# Designing an antibody against a minor tail protein

The target is a minor tail protein, or possibly one domain of it: MTTVKQHKRSYANYLGSLGGTPEEPKNTVAPSITGTAQVGGTLTSNGGTWTGRPTPNLSRVWSAGGVVIVGATGLTYDPIVGDIGKTITVSVTGYSHEGRVTVTSIATTAVIGAE

The starting antibody Fv: VH: QVQLQESGPGLVKPSETLSVTCTVSGGSILSKPIEWGWIRQPPGKGLEWIGSILNSVLTFYNPSLKSRVTISVDTSKNQFSLKLSSVTAADTAVYYCARGEPAPTDSRGETDYYYFDHWGQGTLVTVSS VL: DIQMTQSPSTLSASVGDSVTITCRASQSVSSYLAWYQQKPGKAPKLLIYKASSLQSGVPSRFSGSGSGTEFTLTISSLQPDDFATYYCQQNRYVHFTFGQGTKLEIK

A model of the two together, with the target as the first chain:
Amino acid sequence: MTTVKQHKRSYANYLGSLGGTPEEPKNTVAPSITGTAQVGGTLTSNGGTWTGRPTPNLSRVWSAGGVVIVGATGLTYDPIVGDIGKTITVSVTGYSHEGRVTVTSIATTAVIGAE
Amino acid sequence: QVQLQESGPGLVKPSETLSVTCTVSGGSILSKPIEWGWIRQPPGKGLEWIGSILNSVLTFYNPSLKSRVTISVDTSKNQFSLKLSSVTAADTAVYYCARGEPAPTDSRGETDYYYFDHWGQGTLVTVSS
Amino acid sequence: DIQMTQSPSTLSASVGDSVTITCRASQSVSSYLAWYQQKPGKAPKLLIYKASSLQSGVPSRFSGSGSGTEFTLTISSLQPDDFATYYCQQNRYVHFTFGQGTKLEIK
């Protein structure tokens, strides 16, 4: 399959014009966050719904108070003490050779301290 | 107002690694959604996009350079850097760093990073024995 | 890889003239096209984004138009400050490309 993929790149482009036209990534349902915005809690991202040909790859990053949290690229994020009073967002980038689009979730409530 | 300034070695020997650093001031490299890019210009020639880093995590590289290029971020210094390995005289150029201007967002927070609105002054790197 | 071809390569004109520079893409870039101005020894400066949107602080004598594969930059009533090299750049695809440049020279 890999070798066939190499030899068929121009053929795939041709088929794209006939039956599955290449298409830039588009977000149709926004990314969202669930879970508890609290130190000791866990926030979980939903990457939303995306269209495009090829199907977009998704990359994510979490932010606190509009500032990227270094290394926070996983499906979940556990708020830390430094986040108290800040809202949390996740930004999801849908990308392929056909382009890239970034969408940012609605923010959580401000992070509160542990109980 | 964001300002960018490149710093680089001036001279690099063939086969070695070229390294240029962009220092960002007047704003955070961690601000989102922002694309940070590297563009070069050989003397007397046109512009060539080298690559970009988006949201400090996602990199895109020019396919003609991809095997030799690395872009990285040093958040403690508010800097991002370019490394280009195995250089030849063809890599002699002015190297620019630039910020990708966020396009106007729609009501869903969607942002396009398609153009470079802020550029550093450029730094010449010469590849020579 | 998408090629961006500018024409003409060099254009001579006088102060007060109106000129048009053309950029052609090897395949559609929709409206994802930017124009930059560059003077000798200086970094490029963004003029137009999304084919026709004027960047803040750029004089209104600059205008952009086009979509798909054909784009133009028009500079009306040339000023001495407008003599420079102009580049188009597509950003439709994940790997950005620039045109080869058009040098606008004083006649």
């Amino acid at each position: 399959m890999t070798t066939v993929k190499q030899h068929k790149r121009s053929y795939a482009n041709y088929l794209g014009s006939l039956g599955g036209t290449p298409e830039e990534p588009k977000n149709t349902v926004a990314p969202s966050i669930t879970g508890t915005a609290q130190v000791g809690g866990t926030l979980t991202s939903n990457g939303g719904t995306w269209t495009g040909r090829p199907t977009p790859n998704l990359s994510r990053v979490w932010s606190a108070g509009g500032v990227v949290i270094v290394g926070a690229t996983g499906l979940t994020y556990d708020p830390i003490v430094g986040d108290i009073g800040k809202t949390i967002t996740v930004s999801v980038t849908g990308y392929s050779h056909e382009g890239r689009v970034t969408v940012t979730s609605i923010a959580t409530t401000a992070v509160i301290g542990a109980e | 107002q964001v300002q960018l300034q490149e710093s680089g070695p001036g001279l690099v020997k063939p086969s070695e690694t070229l390294s240029v650093t962009c220092t960002v001031s007047g704003g955070s490299i961690l601000s989102k959604p922002i694309e940070w890019g590297w563009i070069r210009q050989p003397p007397g020639k046109g512009l060539e996009w080298i690559g970009s880093i988006l949201n400090s995590v996602l990199t895109f590289y020019n396919p003609s350079l991809k095997s030799r290029v690395t872009i990285s971020v040093d958040t403690s210094k508010n800097q991002f850097s370019l490394k280009l390995s195995s250089v030849t005289a063809a890599d002699t150029a002015v190297y620019y760093c630039a910020r990708g201007e966020p396009a106007p967002t729609d009501s869903r927070g969607e942002t396009d990073y398609y153009y470079f609105d802020h550029w550093g002054q450029g730094t010449l790197v010469t590849v020579s024995s | 890889d998408i090629q961006m071809t500018q024409s003409p390569s060099t254009l001579s004109a006088s102060v007060g003239d109106s000129v048009t520079i053309t950029c052609r893409a090897s395949q559609s870039v929709s409206s994802y096209l930017a124009w930059y101005q560059q003077k000798p020894g200086k970094a490029p400066k963004l003029l137009i984004y999304k084919a026709s949107s004027l960047q803040s602080g750029v004089p209104s004598r600059f205008s952009g138009s086009g979509s798909g594969t054909e784009f133009t930059l028009t500079i009306s009533s040339l000023q001495p400050d407008d003599f420079a090299t102009y580049y188009c750049q597509q950003n439709r695809y994940v790997h950005f490309t620039f045109g080869q440049g058009t040098k606008l020279e004083i006649k």

All structures and outcomes here come from computational predictions of the binding interface, not from measurements.

## CDR-H2 and the target's strands

The first mutant is H:L58F. (H: and L: mark the antibody's heavy and light chains, target residues have no prefix, and each chain is numbered sequentially.) The leucine rests against S59, T93 and Y95. For this binder, the change is predicted to hinder binding severely. Phenylalanine keeps S59 and reaches R60 but loses T93 and Y95, suggesting that the ring fits poorly where the smaller, branched leucine sits. The starting design remains the parent, the best design so far.

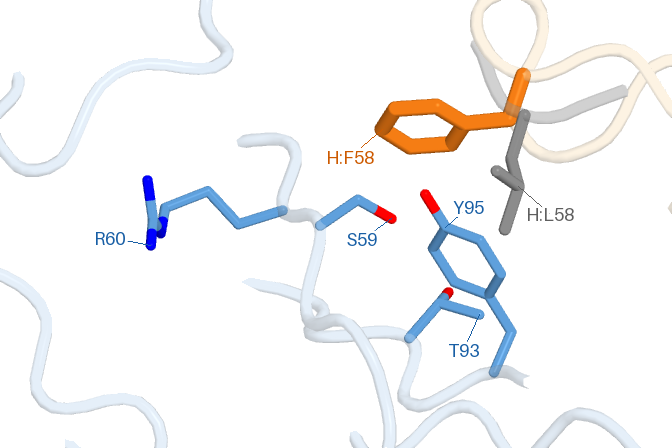
H:L58F near S59, R60, T93 and Y95, with the old side chain gray, the new one orange and target residues blue. Only one of the repeated predictions is pictured each time, with dashes for its possible hydrogen bonds; the description keeps to bonds found in a majority of the models.

## CDR-H3 and the light chain

Next comes H:R108D + L:Y32R. The CDR-H3 arginine only grazes N27 to V29, V103 and T104, and the CDR-L1 tyrosine brushes E24. Predicted affinity stays level with the parent's. L:R32 forms a salt bridge with E24, but H:D108 finds no steady partner and H:T111 loses its backbone hydrogen bond to T102. Gains and losses may cancel, and the parent stays.

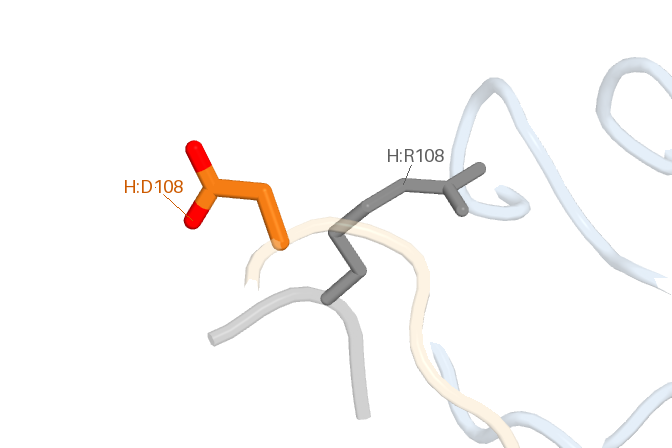
H:R108D, with the old binder laid onto the new pose and no target residue close enough to draw.

In H:E110V + L:Y93F, the glutamate being replaced lies against V101 and V103, and the CDR-L3 tyrosine against E98. The pair is predicted to strengthen binding and becomes the parent. H:V110 touches just V103, while L:F93 keeps the E98 contact. Valine plausibly suits this greasy patch better than a carboxylate, which is costly to strip of water, though neither change is tested alone.

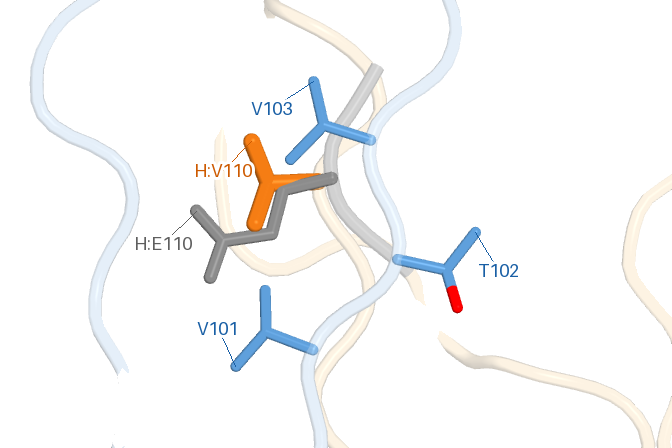
H:E110V beside V101, T102 and V103.

## The loops around R100

H:P33S + H:E35H alters CDR-H1, where the proline skims S91, T102 and T104 and the glutamate forms a salt bridge with R100. For binding to the target, this mutant is predicted to be detrimental, and it is dropped. Serine still only skims the surface, and histidine makes no steady contact. The lost charge pair is the likeliest cause, although the serine may contribute.

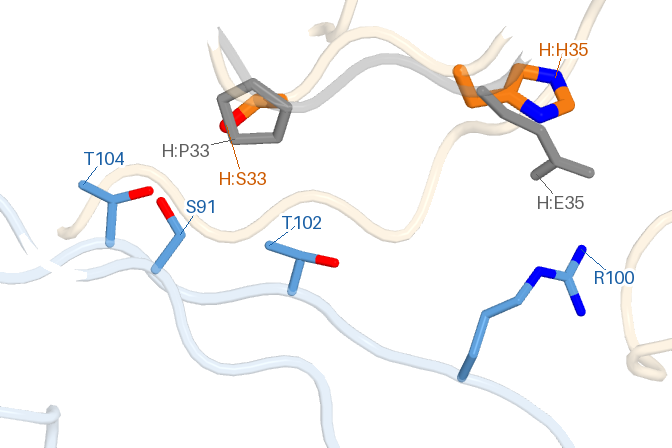
H:P33S + H:E35H with S91, R100, T102 and T104.

L:V94T changes a CDR-L3 valine that nestles against S96, H97, G99 and R100 and hydrogen-bonds to R100 through its backbone. The change is predicted to help binding, so it is carried forward. Threonine keeps the R100 bond and adds hydrogen bonds to the backbone of S96 and G99. It is nearly valine's shape, but its hydroxyl can satisfy the exposed polar groups of this turn. That apparently outweighs the loss of a salt bridge between L:R92 and E98.

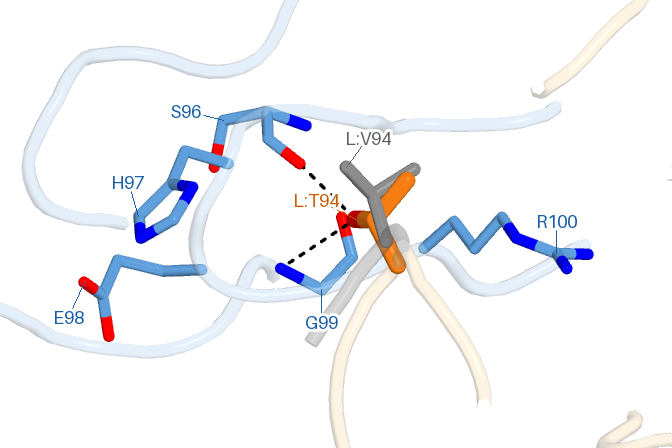
L:V94T against the target's S96 to R100 segment.

H:S56R + H:F60D moves to CDR-H2, where the serine has no steady contact and the phenylalanine lies on Y95 and R100. Predicted affinity falls sharply, and the parent stands. The mutant cannot be placed on the target with confidence, so its contacts are unknown. Trading a ring for a small, charged group could remove important packing, but the arginine may also be responsible.

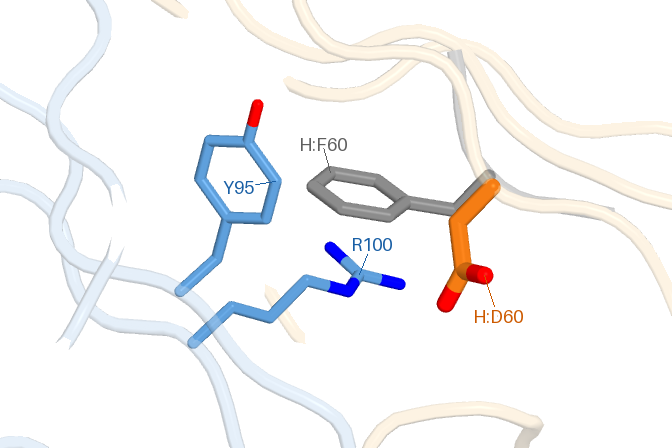
H:F60D near Y95 and R100, with the mutant laid onto the parent's pose.

## The flanks of CDR-H3

H:E101H + H:Y113P replaces two residues that make no lasting contact with the target. The pair is predicted to leave binding as it is, and is not kept. Neither new side chain engages the target, and new contacts from H:K32 to V68 and T89 bring no evident benefit.

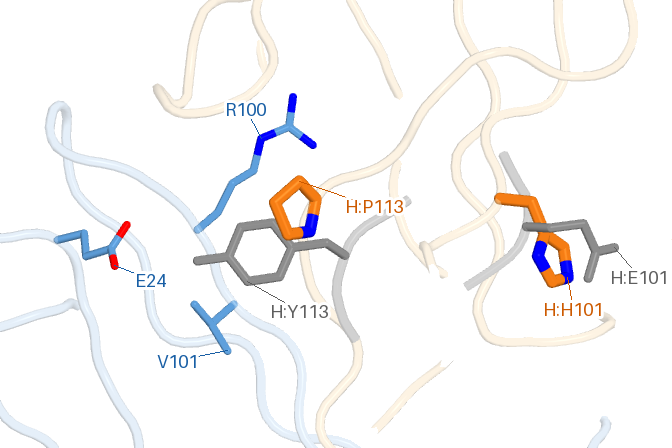
H:E101H + H:Y113P with E24, R100 and V101.

H:Y113P + H:Y114T combines the same proline with a change to the neighboring tyrosine, which just brushes T102. The modelled effect on binding is neutral, so the parent stays. Neither replacement holds on to the target, and the two rings probably contribute little to the interface.

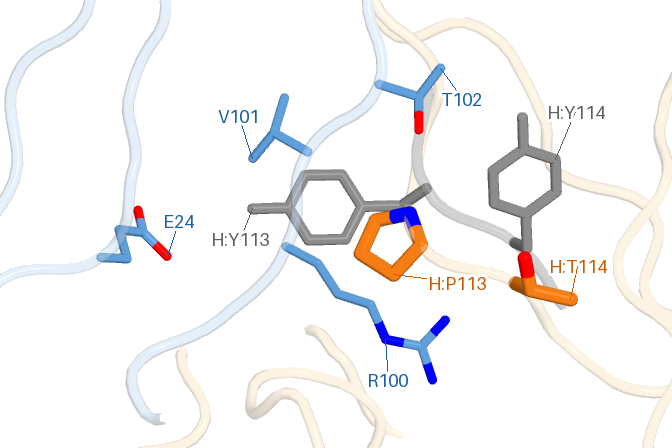
H:Y113P + H:Y114T with E24, R100, V101 and T102.

## Side chains facing Y95 and E24

H:F60L + L:R92S replaces the ring on Y95 and R100, along with a CDR-L3 arginine that pairs with E24 and hydrogen-bonds to the backbone of E98. This mutant is predicted to be binding-neutral and is set aside. Leucine preserves both of the ring's contacts, suggesting that hydrophobic bulk matters more here than aromaticity. L:S92 gives up the arginine's partners for a hydrogen bond to R9, and new bonds elsewhere to T93, H97 and T102 may compensate.

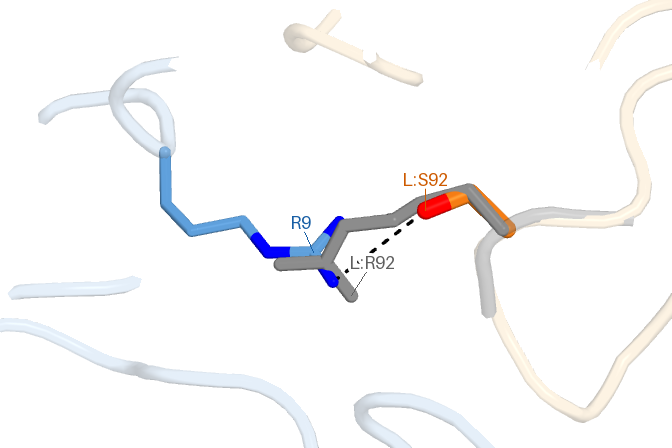
L:R92S near R9, with the old binder laid onto the new pose.

## CDR-H1 and the polar strand surface

In H:P33N + H:S56A, the outgoing proline lightly touches S91 and T104, while the serine has no steady partner. Predicted affinity rises, and this mutant becomes the parent. Asparagine hydrogen-bonds to both S91 and T104, which proline cannot do and the shorter serine tried earlier does not. H:K32 also settles against T104, and H:N55 against V68. Since H:A56 makes no steady contact, the asparagine is the more plausible source of the gain, though it is not tested separately.

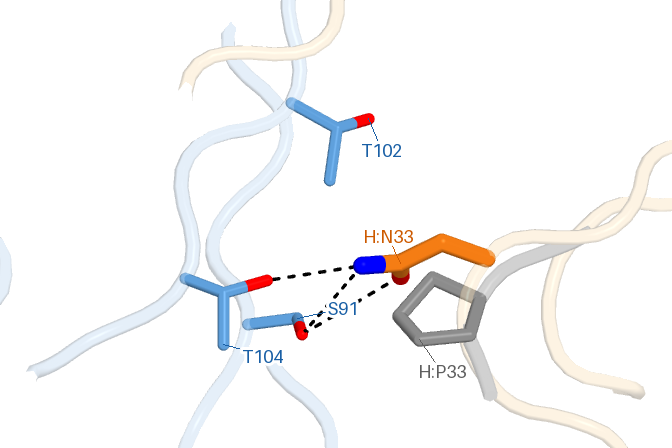
H:P33N with S91, T102 and T104.

## Along the CDR-H3 loop

H:Y113P now appears alone, replacing a tyrosine that still has no steady target contact. It is predicted to leave binding unchanged and is not adopted. Proline makes no contact either, and H:K32 slips off T104 at no apparent cost.

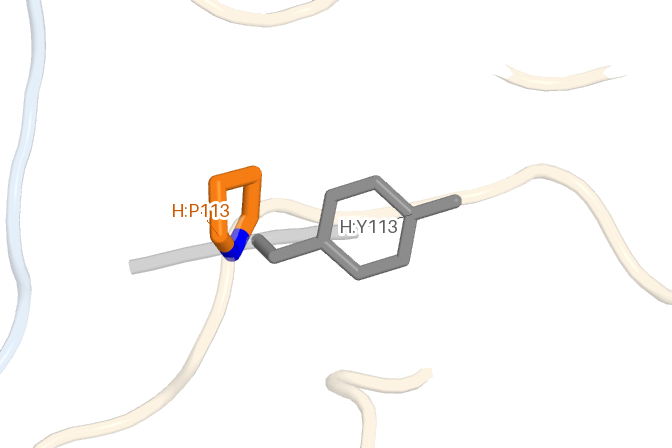
H:Y113P, with no target residue close enough to draw.

H:Y113P + H:Y114T returns on the current parent, where only H:Y114 comes near the target, grazing T102. For binding, the pair is again predicted to be neutral and is left behind. Neither new residue gains a partner, consistent with both positions being peripheral.

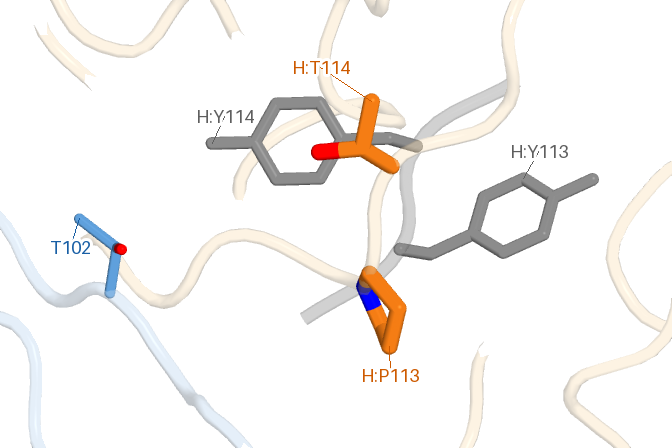
H:Y113P + H:Y114T near T102.

H:T111Y + H:Y113P adds to that proline a change at the threonine that leans on T102 and shares a backbone hydrogen bond with it. The mutant is computed to be binding-neutral, and the parent remains. Tyrosine keeps both interactions. A bond between backbones needs no particular side chain, which may explain the tolerance.

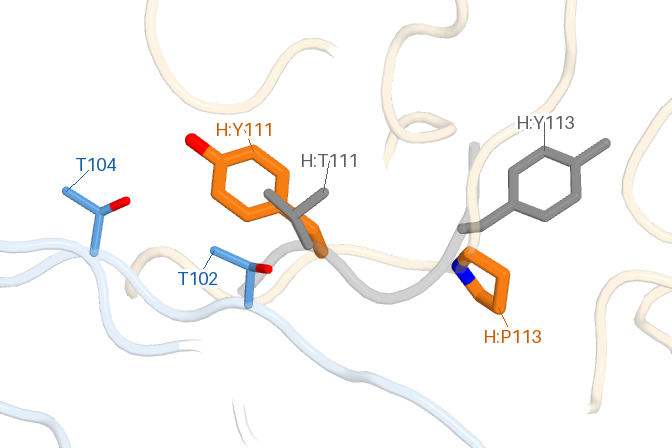
H:T111Y + H:Y113P with T102 and T104.

H:F60D + H:R108W replaces the phenylalanine on Y95 and R100 and an arginine that brushes N27 and V103. Predicted affinity falls, and the mutant is dropped. Tryptophan hydrogen-bonds to N27 and rests on T28 and V29, but aspartate makes no steady contact, even with the positive R100. L:T94 also loses its bonds to S96 and G99. Both mutants carrying H:F60D fare worse while the one with leucine holds level, which points to lost hydrophobic packing, although each includes a second change.

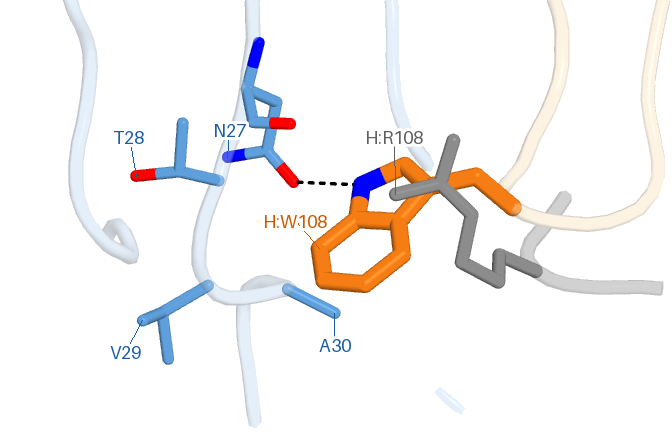
H:R108W beside N27, T28, V29 and A30.

H:T105I alters a CDR-H3 threonine with no steady hold on the target. It is predicted to leave binding as it is, and is not kept. Isoleucine finds no partner either, so its greasier side chain probably has nothing to bury against.

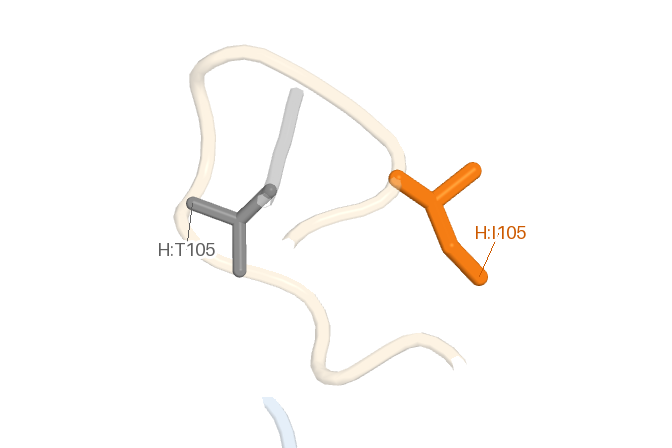
H:T105I, with no target residue near enough to show.

## What this target wants

The best design carries H:P33N + H:S56A + H:E110V + L:Y93F + L:V94T. It has a confidently modelled interface and is predicted to bind far better than the start.

Its sequence: VH: QVQLQESGPGLVKPSETLSVTCTVSGGSILSKNIEWGWIRQPPGKGLEWIGSILNAVLTFYNPSLKSRVTISVDTSKNQFSLKLSSVTAADTAVYYCARGEPAPTDSRGVTDYYYFDHWGQGTLVTVSS VL: DIQMTQSPSTLSASVGDSVTITCRASQSVSSYLAWYQQKPGKAPKLLIYKASSLQSGVPSRFSGSGSGTEFTLTISSLQPDDFATYYCQQNRFTHFTFGQGTKLEIK

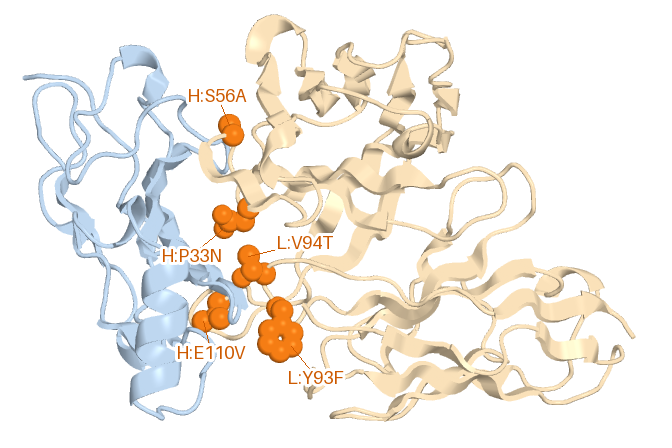
The final complex, with the target pale blue, the binder pale orange and the changed side chains as orange spheres.

The predictions favor hydrophobic side chains of the right size on the strands: leucine at H:58 against T93 and Y95, phenylalanine or perhaps leucine at H:60 against Y95 and R100, and probably valine at H:110 against V103. They favor small polar groups where hydrogen-bond partners wait, most clearly threonine at L:94 for the S96 to G99 backbone, and probably asparagine at H:33 for S91 and T104.

R100 appears central, paired with the acidic H:E35 and flanked by H:F60, L:T94 and L:F96. Backbone bonds from CDR-H1 to G66 and V68, and from CDR-H3 to T102 and T104, complete the modelled grip. Changes at H:101, H:105, H:113 and H:114 bring no predicted gain. The predictions argue against phenylalanine at H:58 and, less directly, against aspartate at H:60 or giving up the acid at H:35.